The starting design is a 122-residue nanobody directed at ACP phosphodiesterase from Shewanella.

Target sequence: MNFLAHLHLADISDTHLVANLSGDFAKGNIEQHPKHLQQGIWLHRQIDQITDSHEIIIDLLKLFPKTSRRVAPILVDLVFDHYLAFYWEEYHHQPLDEFCQKAYHQLSTTLELPPTLQAIAPQIIQQDWLSSYQTRQGLDQAIKGVSRRLSKPELFDHAIKDIDKIYIDIEIAFRTFYPQLMAYSRLYSRKTPAAYLP

Starting nanobody: QVQLQESGGGSVQAGGSLTLSCAASGYTSLIKAVGWFRQAPGKENEGVAAIVLSDGDTTYADSVKGRFTISRDNAKDTVYLRMNSLKPEDTAIYYCASSQYEIPKDSYFKYWGQGTQVTVSS

The predicted pose of the binder on its target:
């Protein structure tokens, strides 16, 4: 899952939003990180593990053309954030703009963030990255942004075209899978190992 | 669920060699890349080497180029780190990690082993 989904799943699970987001930036074992981040990092990893092993996701990845197959998991995560933002009112009671402002406030006030997250946090906030997922143009810009930050940006040369071919298949997969992931996230937040509780 | 187990750590004198192994179990078809990371006392966790399982493409940190070799045995779901010409500064806990992405970006390694200690004495 990508940024908006992890923030959303943390919120509905009554766990720290930015601690969960930090899981994309936290290296190594959970206990190496600041205590106030550990539950969120743990839950982030549980969410990604169930997503990556889920039949719906495995089958969806097989639909990607060979031209984008190597980066298909990245593309699915980005397109899922796009559909989450597009259908936001079906998945959360707060308007998307209010939720994003809550997330940005927490991002600006949380101490001891992973260094990479700390470095990019001002850009995430100033450029309103989370709301930008709502539109196809915002999705396409996010894909281009990810590709520029990688050692092999050419692996994304066909990504936008290949997404177009299966855009509806990705939507169906998201709408079938994401409610299950929401239920899983709530259940697993209650199963946080005692060692990782704040 | 993907599970990773490191082995092969230990103590060696400077100039010596060690080979680390990373055995994967669980949903191993999801693994597209494996990386070795290390954390020395008082330092941040850093990437050492990574391999893309589909084509064998490798990357190395500058500090280990020419001394360390990452390799794979797809039949055994195992990745190796051959460490030659070891220096005291190579002393760290070494972790294997896996990613479902074929891009060796450190932030994409989400499944981590428990670590194995490597100690290089002068």
């Amino acid at each position: 899952m990508n940024f908006l989904a992890h923030l959303h799943l943390a919120d509905i699970s009554d766990t720290h939003l930015v601690a969960n987001l930090s899981g994309d930036f936290a290296k190594g074992n959970i206990e190496q990180h600041p205590k106030h981040l550990q539950q969120g990092i743990w839950l982030h990893r549980q969410i990604d593990q169930i997503t990556d092993s889920h039949e719906i996701i495995i089958d969806l990845l097989k639909l990607f053309p060979k031209t984008s197959r190597r980066v298909a998991p990245i593309l699915v995560d980005l397109v899922f954030d796009h559909y989450l933002a597009f259908y936001w009112e079906e998945y959360h009671h707060q308007p998307l703009d209010e939720f994003c402002q809550k997330a940005y406030h927490q991002l600006s006030t949380t101490l001891e963030l992973p260094p990479t997250l700390q470095a990019i946090a001002p850009q995430i906030i100033q450029q309103d990255w989370l709301s930008s997922y709502q539109t196809r143009q915002g999705l396409d810009q996010a894909i281009k942004g990810v590709s520029r930050r990688l050692s092999k940006p050419e692996l994304f040369d066909h990504a936008i075209k290949d997404i177009d071919k299966i855009y509806i298949d990705i939507e169906i997969a998201f709408r079938t899978f994401y409610p299950q992931l929401m239920a899983y996230s709530r259940l697993y937040s209650r199963k946080t190992p005692a060692a990782y509780l704040p | 669920q993907v599970q990773l187990q490191e082995s092969g750590g230990g103590s060696v004198q400077a100039g010596g060699s060690l080979t680390l192994s990373c055995a994967a179990s669980g949903y191993t078809s999801l693994i597209k890349a494996v990386g070795w990371f290390r954390q020395a006392p008082g330092k941040e966790n850093e990437g050492v080497a990574a391999i893309v399982l589909s084509d064998g493409d490798t990357t190395y940190a500058d500090s280990v180029k020419g001394r360390f070799t990452i390799s794979r045995d797809n039949a055994k779901d195992t990745v190796y780190l051959r460490m030659n010409s070891l220096k005291p500064e190579d002393t760290a806990i070494y972790y294997c990690a896996s990613s479902q992405y074929e891009i060796p970006k450190d932030s994409y390694f989400k499944y981590w082993g428990q670590g194995t200690q490597v100690t290089v004495s002068s």

All structures and binding outcomes here come from computation, not experiment. Numbering is sequential along each chain rather than by an antibody scheme, and residues belong to the binder unless marked as the target's.

CDR3 supplies much of the modelled interface. Its charged residues pair with opposite charges: E102 with target R70, D106 with target K27, and K110 with target D24 and D48. Y101, I103 and Y108 cover a nonpolar patch that includes target P73, I74 and L150. CDR1 rests near target S53, CDR2 aspartates reach target R70 and K152, and framework residues F37, N45 and W112 gather around target K27.

Each candidate is made from the reference, the best design so far, and compared with it.

## Candidate 1: position 110

With K to G at position 110, predicted binding improves. The lysine's salt bridges to target D24 and D48 disappear, glycine only grazes target R45, and I103 leaves target V71. These losses do not explain the gain, though they suggest the salt bridges were worth little. The candidate becomes the reference.

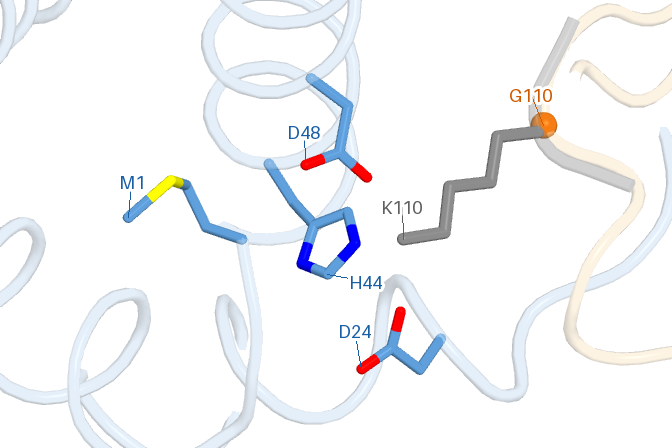
K to G at position 110 near target M1, D24, H44 and D48, with the old side chain gray, the new orange and target residues blue. Dashes in these pictures mark polar contacts in a single prediction; a bond that most other predictions lack is treated as absent in the text.

## Candidate 2: positions 107 and 110

For S to G at position 107 with G to Y at position 110, the computed call is better. G107 lies lightly against target G23, D24 and D48, where serine brushed only D24. Y110 adds packing on target D48, Q49 and D52 and a hydrogen bond to D52. Nearby, Y108 bonds to target D77 and I103 settles on target R70 and V71. Neither mutation can be credited alone, and both are carried forward.

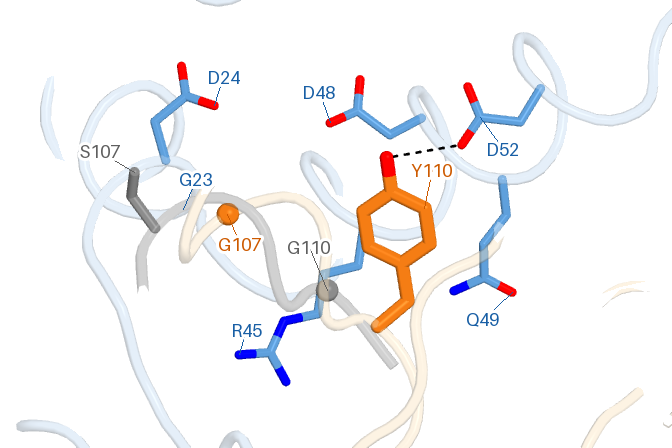
S to G at position 107 and G to Y at position 110, with target G23, D24, D48, Q49 and D52.

## Candidate 3: positions 102 and 110

Combining E to D at position 102 with Y to G at position 110 gives a predicted loss in affinity. The shorter acid keeps the salt bridge to target R70, while glycine gives up the tyrosine's hold on target D48, Q49 and D52. Y101 also loses target D52. The weaker coverage may matter, but the two mutations are not separated. Neither is kept.

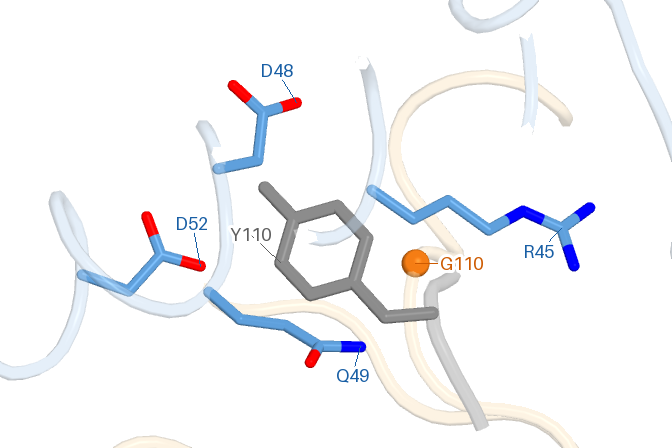
Y to G at position 110, with target R45, D48, Q49 and D52.

## Candidate 4: position 108

The modelled verdict on Y to L at position 108 is an impaired binder. Tyrosine lies against target I74 and hydrogen-bonds to target D77, whereas leucine scarcely reaches target D48. I103 also loses packing. The position probably benefits from tyrosine's reach and hydroxyl, and the reference retains it.

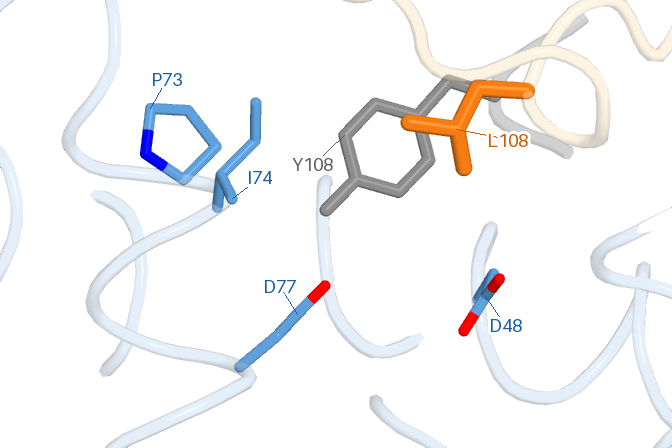
Y to L at position 108, with target D48, P73, I74 and D77.

## Candidate 5: position 107

With G to N at position 107, predicted binding suffers greatly. Asparagine turns a light touch on target D24 into packing and a hydrogen bond to its backbone. Y110, however, shifts from target Q49 and D52 toward target R45 and D48. Making room for the side chain seems to disturb the loop, so glycine stays.

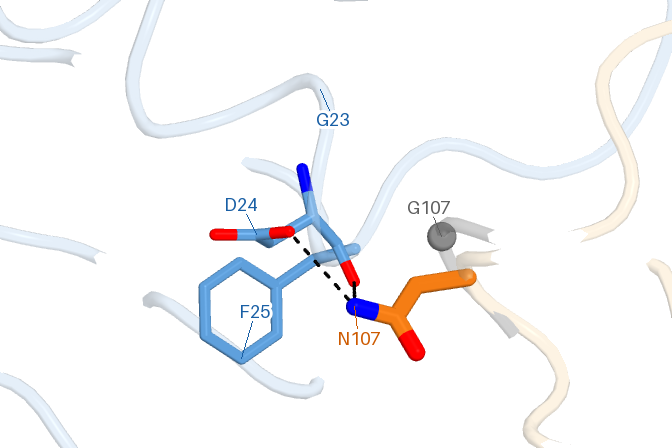
G to N at position 107, with target G23, D24 and F25.

## Candidate 6: position 107

For G to Y at position 107, the computed call is far worse. The ring reaches well beyond glycine, covering target D24, F25 and K27 and bonding to target T116. Yet Y108 loses its hydrogen bond to target D77, and Y110 its bond to target D52. Bulk here again appears to come at the neighbours' expense, and the mutation is dropped.

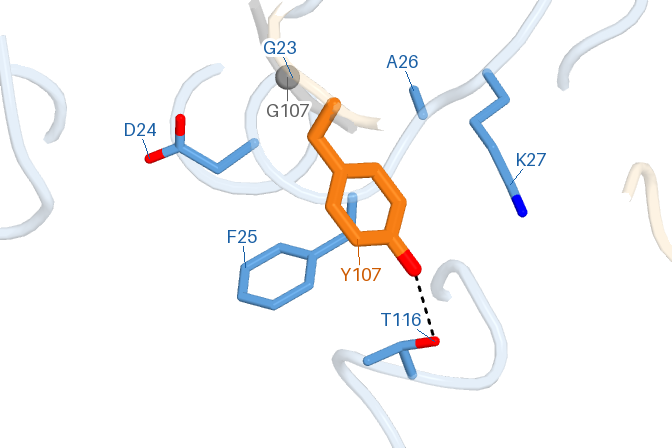
G to Y at position 107, with target D24, F25, K27 and T116.

## Candidate 7: position 101

Y to R at position 101 gives a predicted gain in affinity. Arginine preserves the packing against target D52 and P73, and replaces a hydrogen bond to D52 with salt bridges to both target D52 and D77. A long, positive side chain plausibly suits this pair of acids, outweighing contacts lost elsewhere with target V71 and I74. R101 enters the reference.

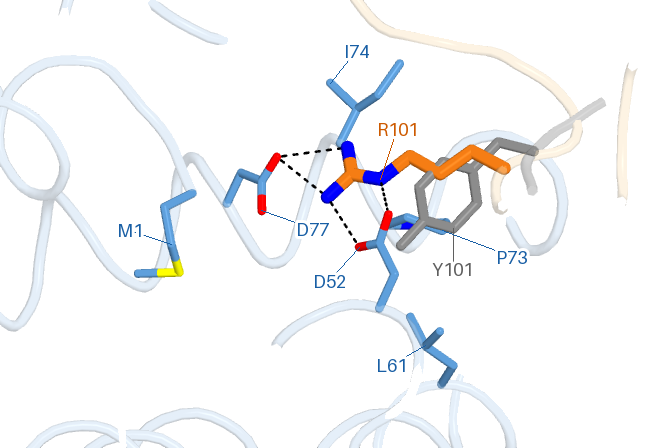
Y to R at position 101, with target D52, P73, I74 and D77.

## Candidate 8: positions 57 and 111

The modelled verdict on D to F at position 57 with Y to S at position 111 is a roughly equivalent binder. In CDR2, F57 trades salt bridges to target R70 and K152 for packing on those residues and target L155. S111 loses the tyrosine's contact with target Q49. The effects may be small or may cancel, and the reference stands.

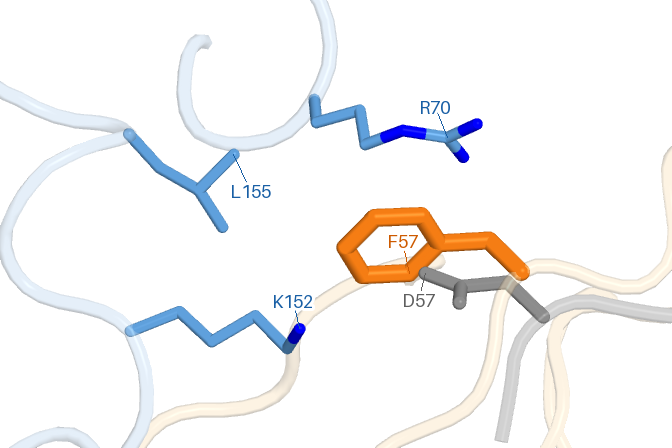
D to F at position 57, with target R70, K152 and L155.

## Candidate 9: position 111

With Y to F at position 111, predicted binding is essentially unaffected. The ring still rests on target Q49 but cannot hydrogen-bond to it, while I103 and Y108 gain contact with target I74. The hydroxyl looks dispensable, but the mutation is not adopted.

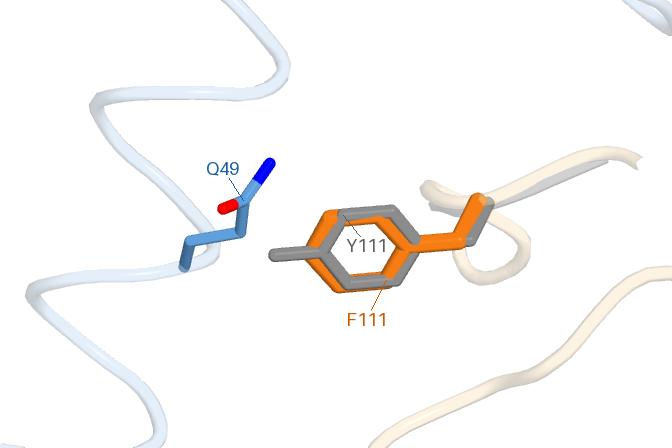
Y to F at position 111, beside target Q49.

## Candidate 10: position 111

For Y to M at position 111, the computed call is no real difference. Methionine also packs against target Q49 without the hydrogen bond, suggesting that an aromatic ring is not required either. The reference keeps tyrosine.

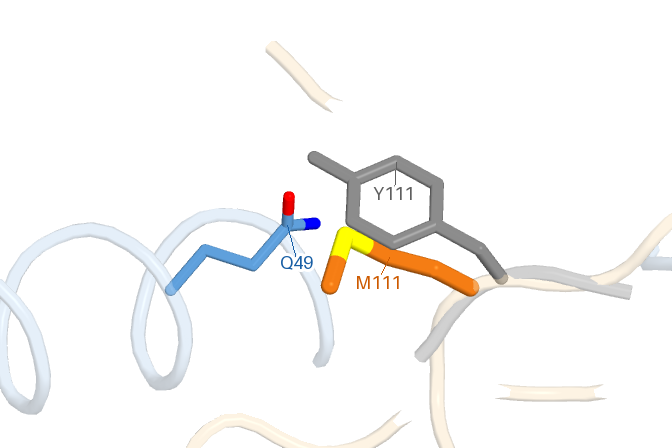
Y to M at position 111, beside target Q49.

## Candidate 11: position 100

Q to N at position 100 gives no clear change in predicted affinity. The shorter amide stays against target D52 but loses its hydrogen bond to the backbone of target Q49. That bond may be minor, or offset as I103 and Y108 meet target I74. Glutamine remains.

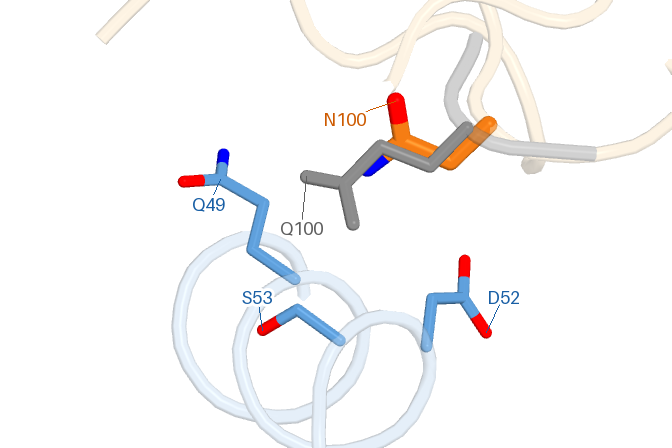
Q to N at position 100, with target Q49, D52 and S53.

## Candidate 12: positions 104 and 110

The modelled verdict on P to S at position 104 with Y to G at position 110 is an improved binder. Proline has no lasting target contact, and serine only skims target I74 and L150. G110 surrenders the contacts with target D48, Q49 and D52. The gains lie elsewhere: K105 meets target V146, D106 target F25, and framework Y95 target Q32.

Replacing a rigid proline may let CDR3 settle differently. Since the same change at 110 accompanies a predicted loss in candidate 3, its value may depend on the rest of the loop. Both mutations are carried forward.

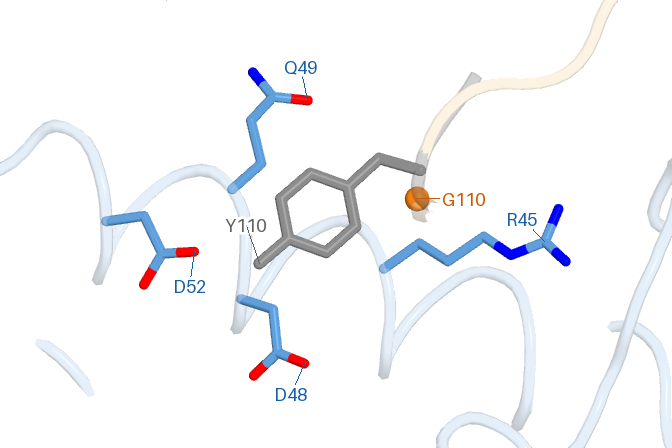
Y to G at position 110, shown with target R45, D48, Q49 and D52.

## Candidate 13: position 106

With D to N at position 106, predicted binding stays about level. The neutral amide keeps the aspartate's packing on target F25 but gives up its salt bridge to target R149. The charge therefore seems inessential. The reference is unchanged.

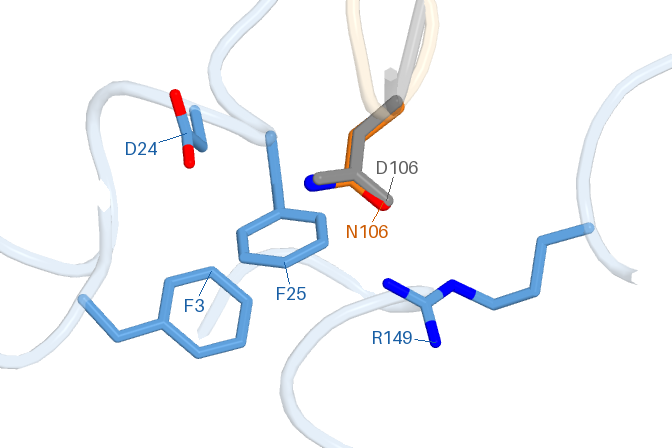
D to N at position 106, with target F3, D24, F25 and R149.

## Candidate 14: position 106

For D to Y at position 106, the computed call is again no real difference. Tyrosine spreads over target F3, F25, I120 and R149, and a hydrogen bond to R149 replaces the salt bridge. The site evidently has room for a ring, but broader contact brings no predicted advantage. Aspartate stays.

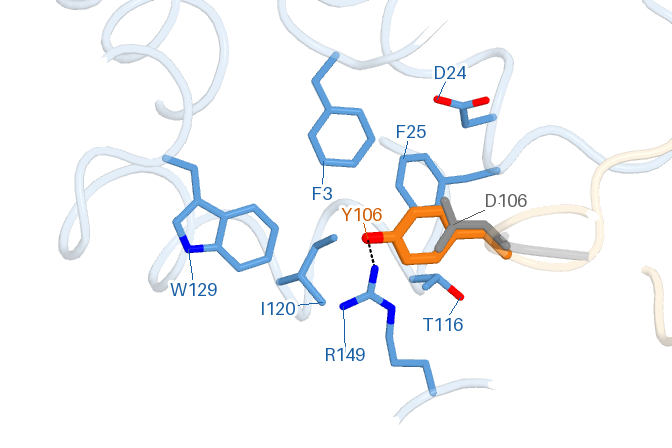
D to Y at position 106, with target F3, F25, I120 and R149.

## Candidate 15: position 111

Y to H at position 111 leaves predicted affinity about the same. In this reference tyrosine only packs against target Q49, and histidine adds a hydrogen bond to it. Gaining that bond appears to matter as little as losing it. The mutation is not kept.

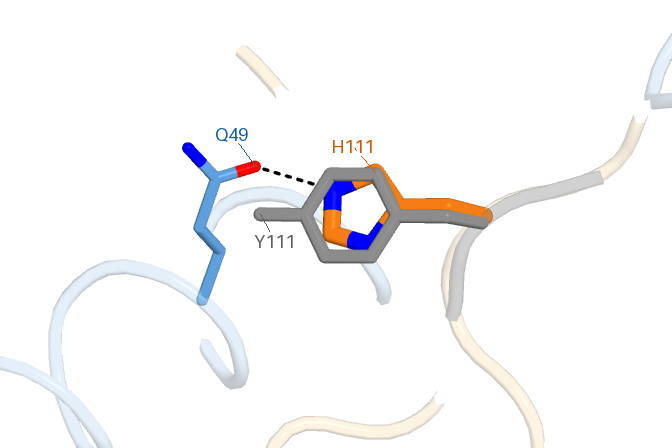
Y to H at position 111, beside target Q49.

## Candidate 16: position 105

The modelled verdict on K to I at position 105 is an impaired binder. Lysine lies across target I74 and V146, while isoleucine finds no stable contact. Neighbouring D106 also loses target F25 and R149. Lysine's long, flexible carbon chain may reach a nonpolar surface that a shorter, branched one cannot. It is retained.

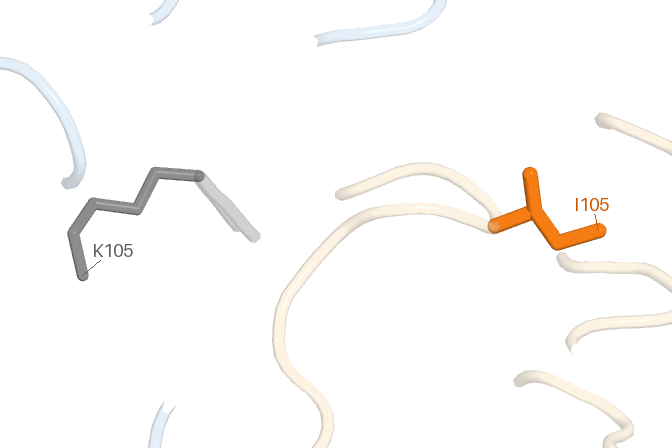
K to I at position 105, with the old binder laid onto the new pose and no target residue close enough to draw.

## Candidate 17: positions 106 and 108

With D to W at position 106 and Y to K at position 108, predicted binding suffers. W106 loses the aspartate's contacts with target F25 and R149. Y108, which by now nestles among target G23, D24, H44, R45 and D48, gives way to a lysine that forms salt bridges with target D24 and D48 and bonds to the backbone of target M1. K105 also loses its packing. The new charge pairs apparently fail to cover these losses, though neither mutation can be blamed alone. Both are dropped.

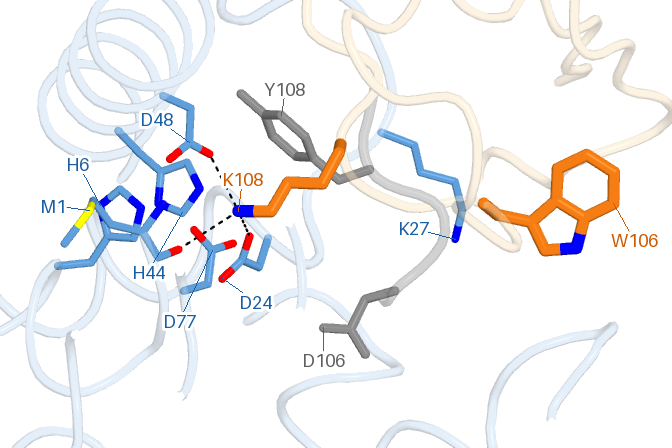
D to W at position 106 and Y to K at position 108, with target M1, D24, H44 and D48.

## Candidate 18: positions 57 and 108

For D to S at position 57 with Y to F at position 108, the computed call is worse. Serine loses the salt bridge to target K152. Phenylalanine keeps target G23, H44 and R45 but no longer packs against target D24 and D48. The missing charge, the missing hydroxyl or both could be responsible, and neither mutation is kept.

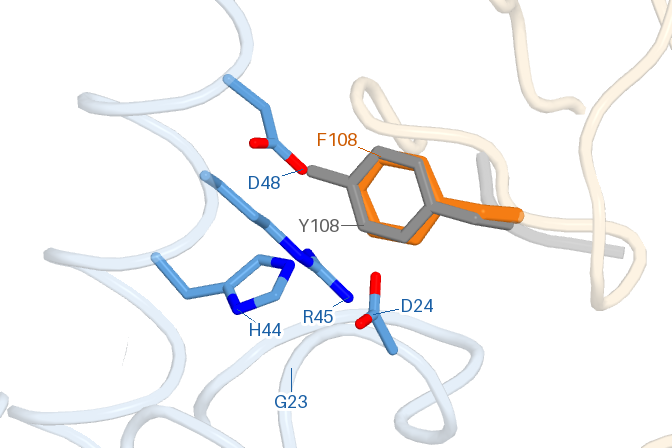
Y to F at position 108, with target G23, D24, H44, R45 and D48.

## The resulting design

The best design is candidate 12, predicted to bind far better than the start through a confidently modelled interface. It carries Y to R at position 101, P to S at position 104, S to G at position 107 and K to G at position 110.

Final nanobody: QVQLQESGGGSVQAGGSLTLSCAASGYTSLIKAVGWFRQAPGKENEGVAAIVLSDGDTTYADSVKGRFTISRDNAKDTVYLRMNSLKPEDTAIYYCASSQREISKDGYFGYWGQGTQVTVSS

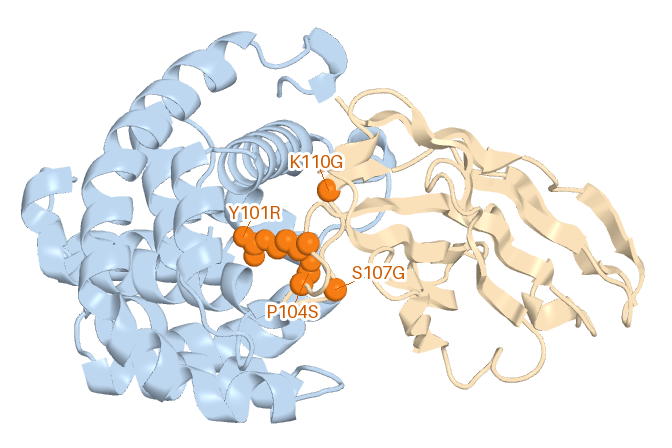
The final complex, with the target pale blue, the binder pale orange and side chains that differ from the start as orange spheres.

The predictions favor a CDR3 with arginine at 101 between target D52 and D77, a long side chain such as lysine at 105 across target I74 and V146, and tyrosine at 108 among target D24, H44 and D48. Acids at 57 and 102 face target K152 and R70, though neither is tested alone, and the framework supports the interface around target K27 and Q32.

They also favor glycine at 107, and serine at 104 together with glycine at 110. Position 111 tolerates several side chains, 100 accepts a shorter amide, and 106 accepts asparagine or tyrosine. The changes to avoid, by these predictions, are isoleucine at 105, replacement of Y108 and, above all, bulk at 107, where new contacts appear to cost the loop better ones.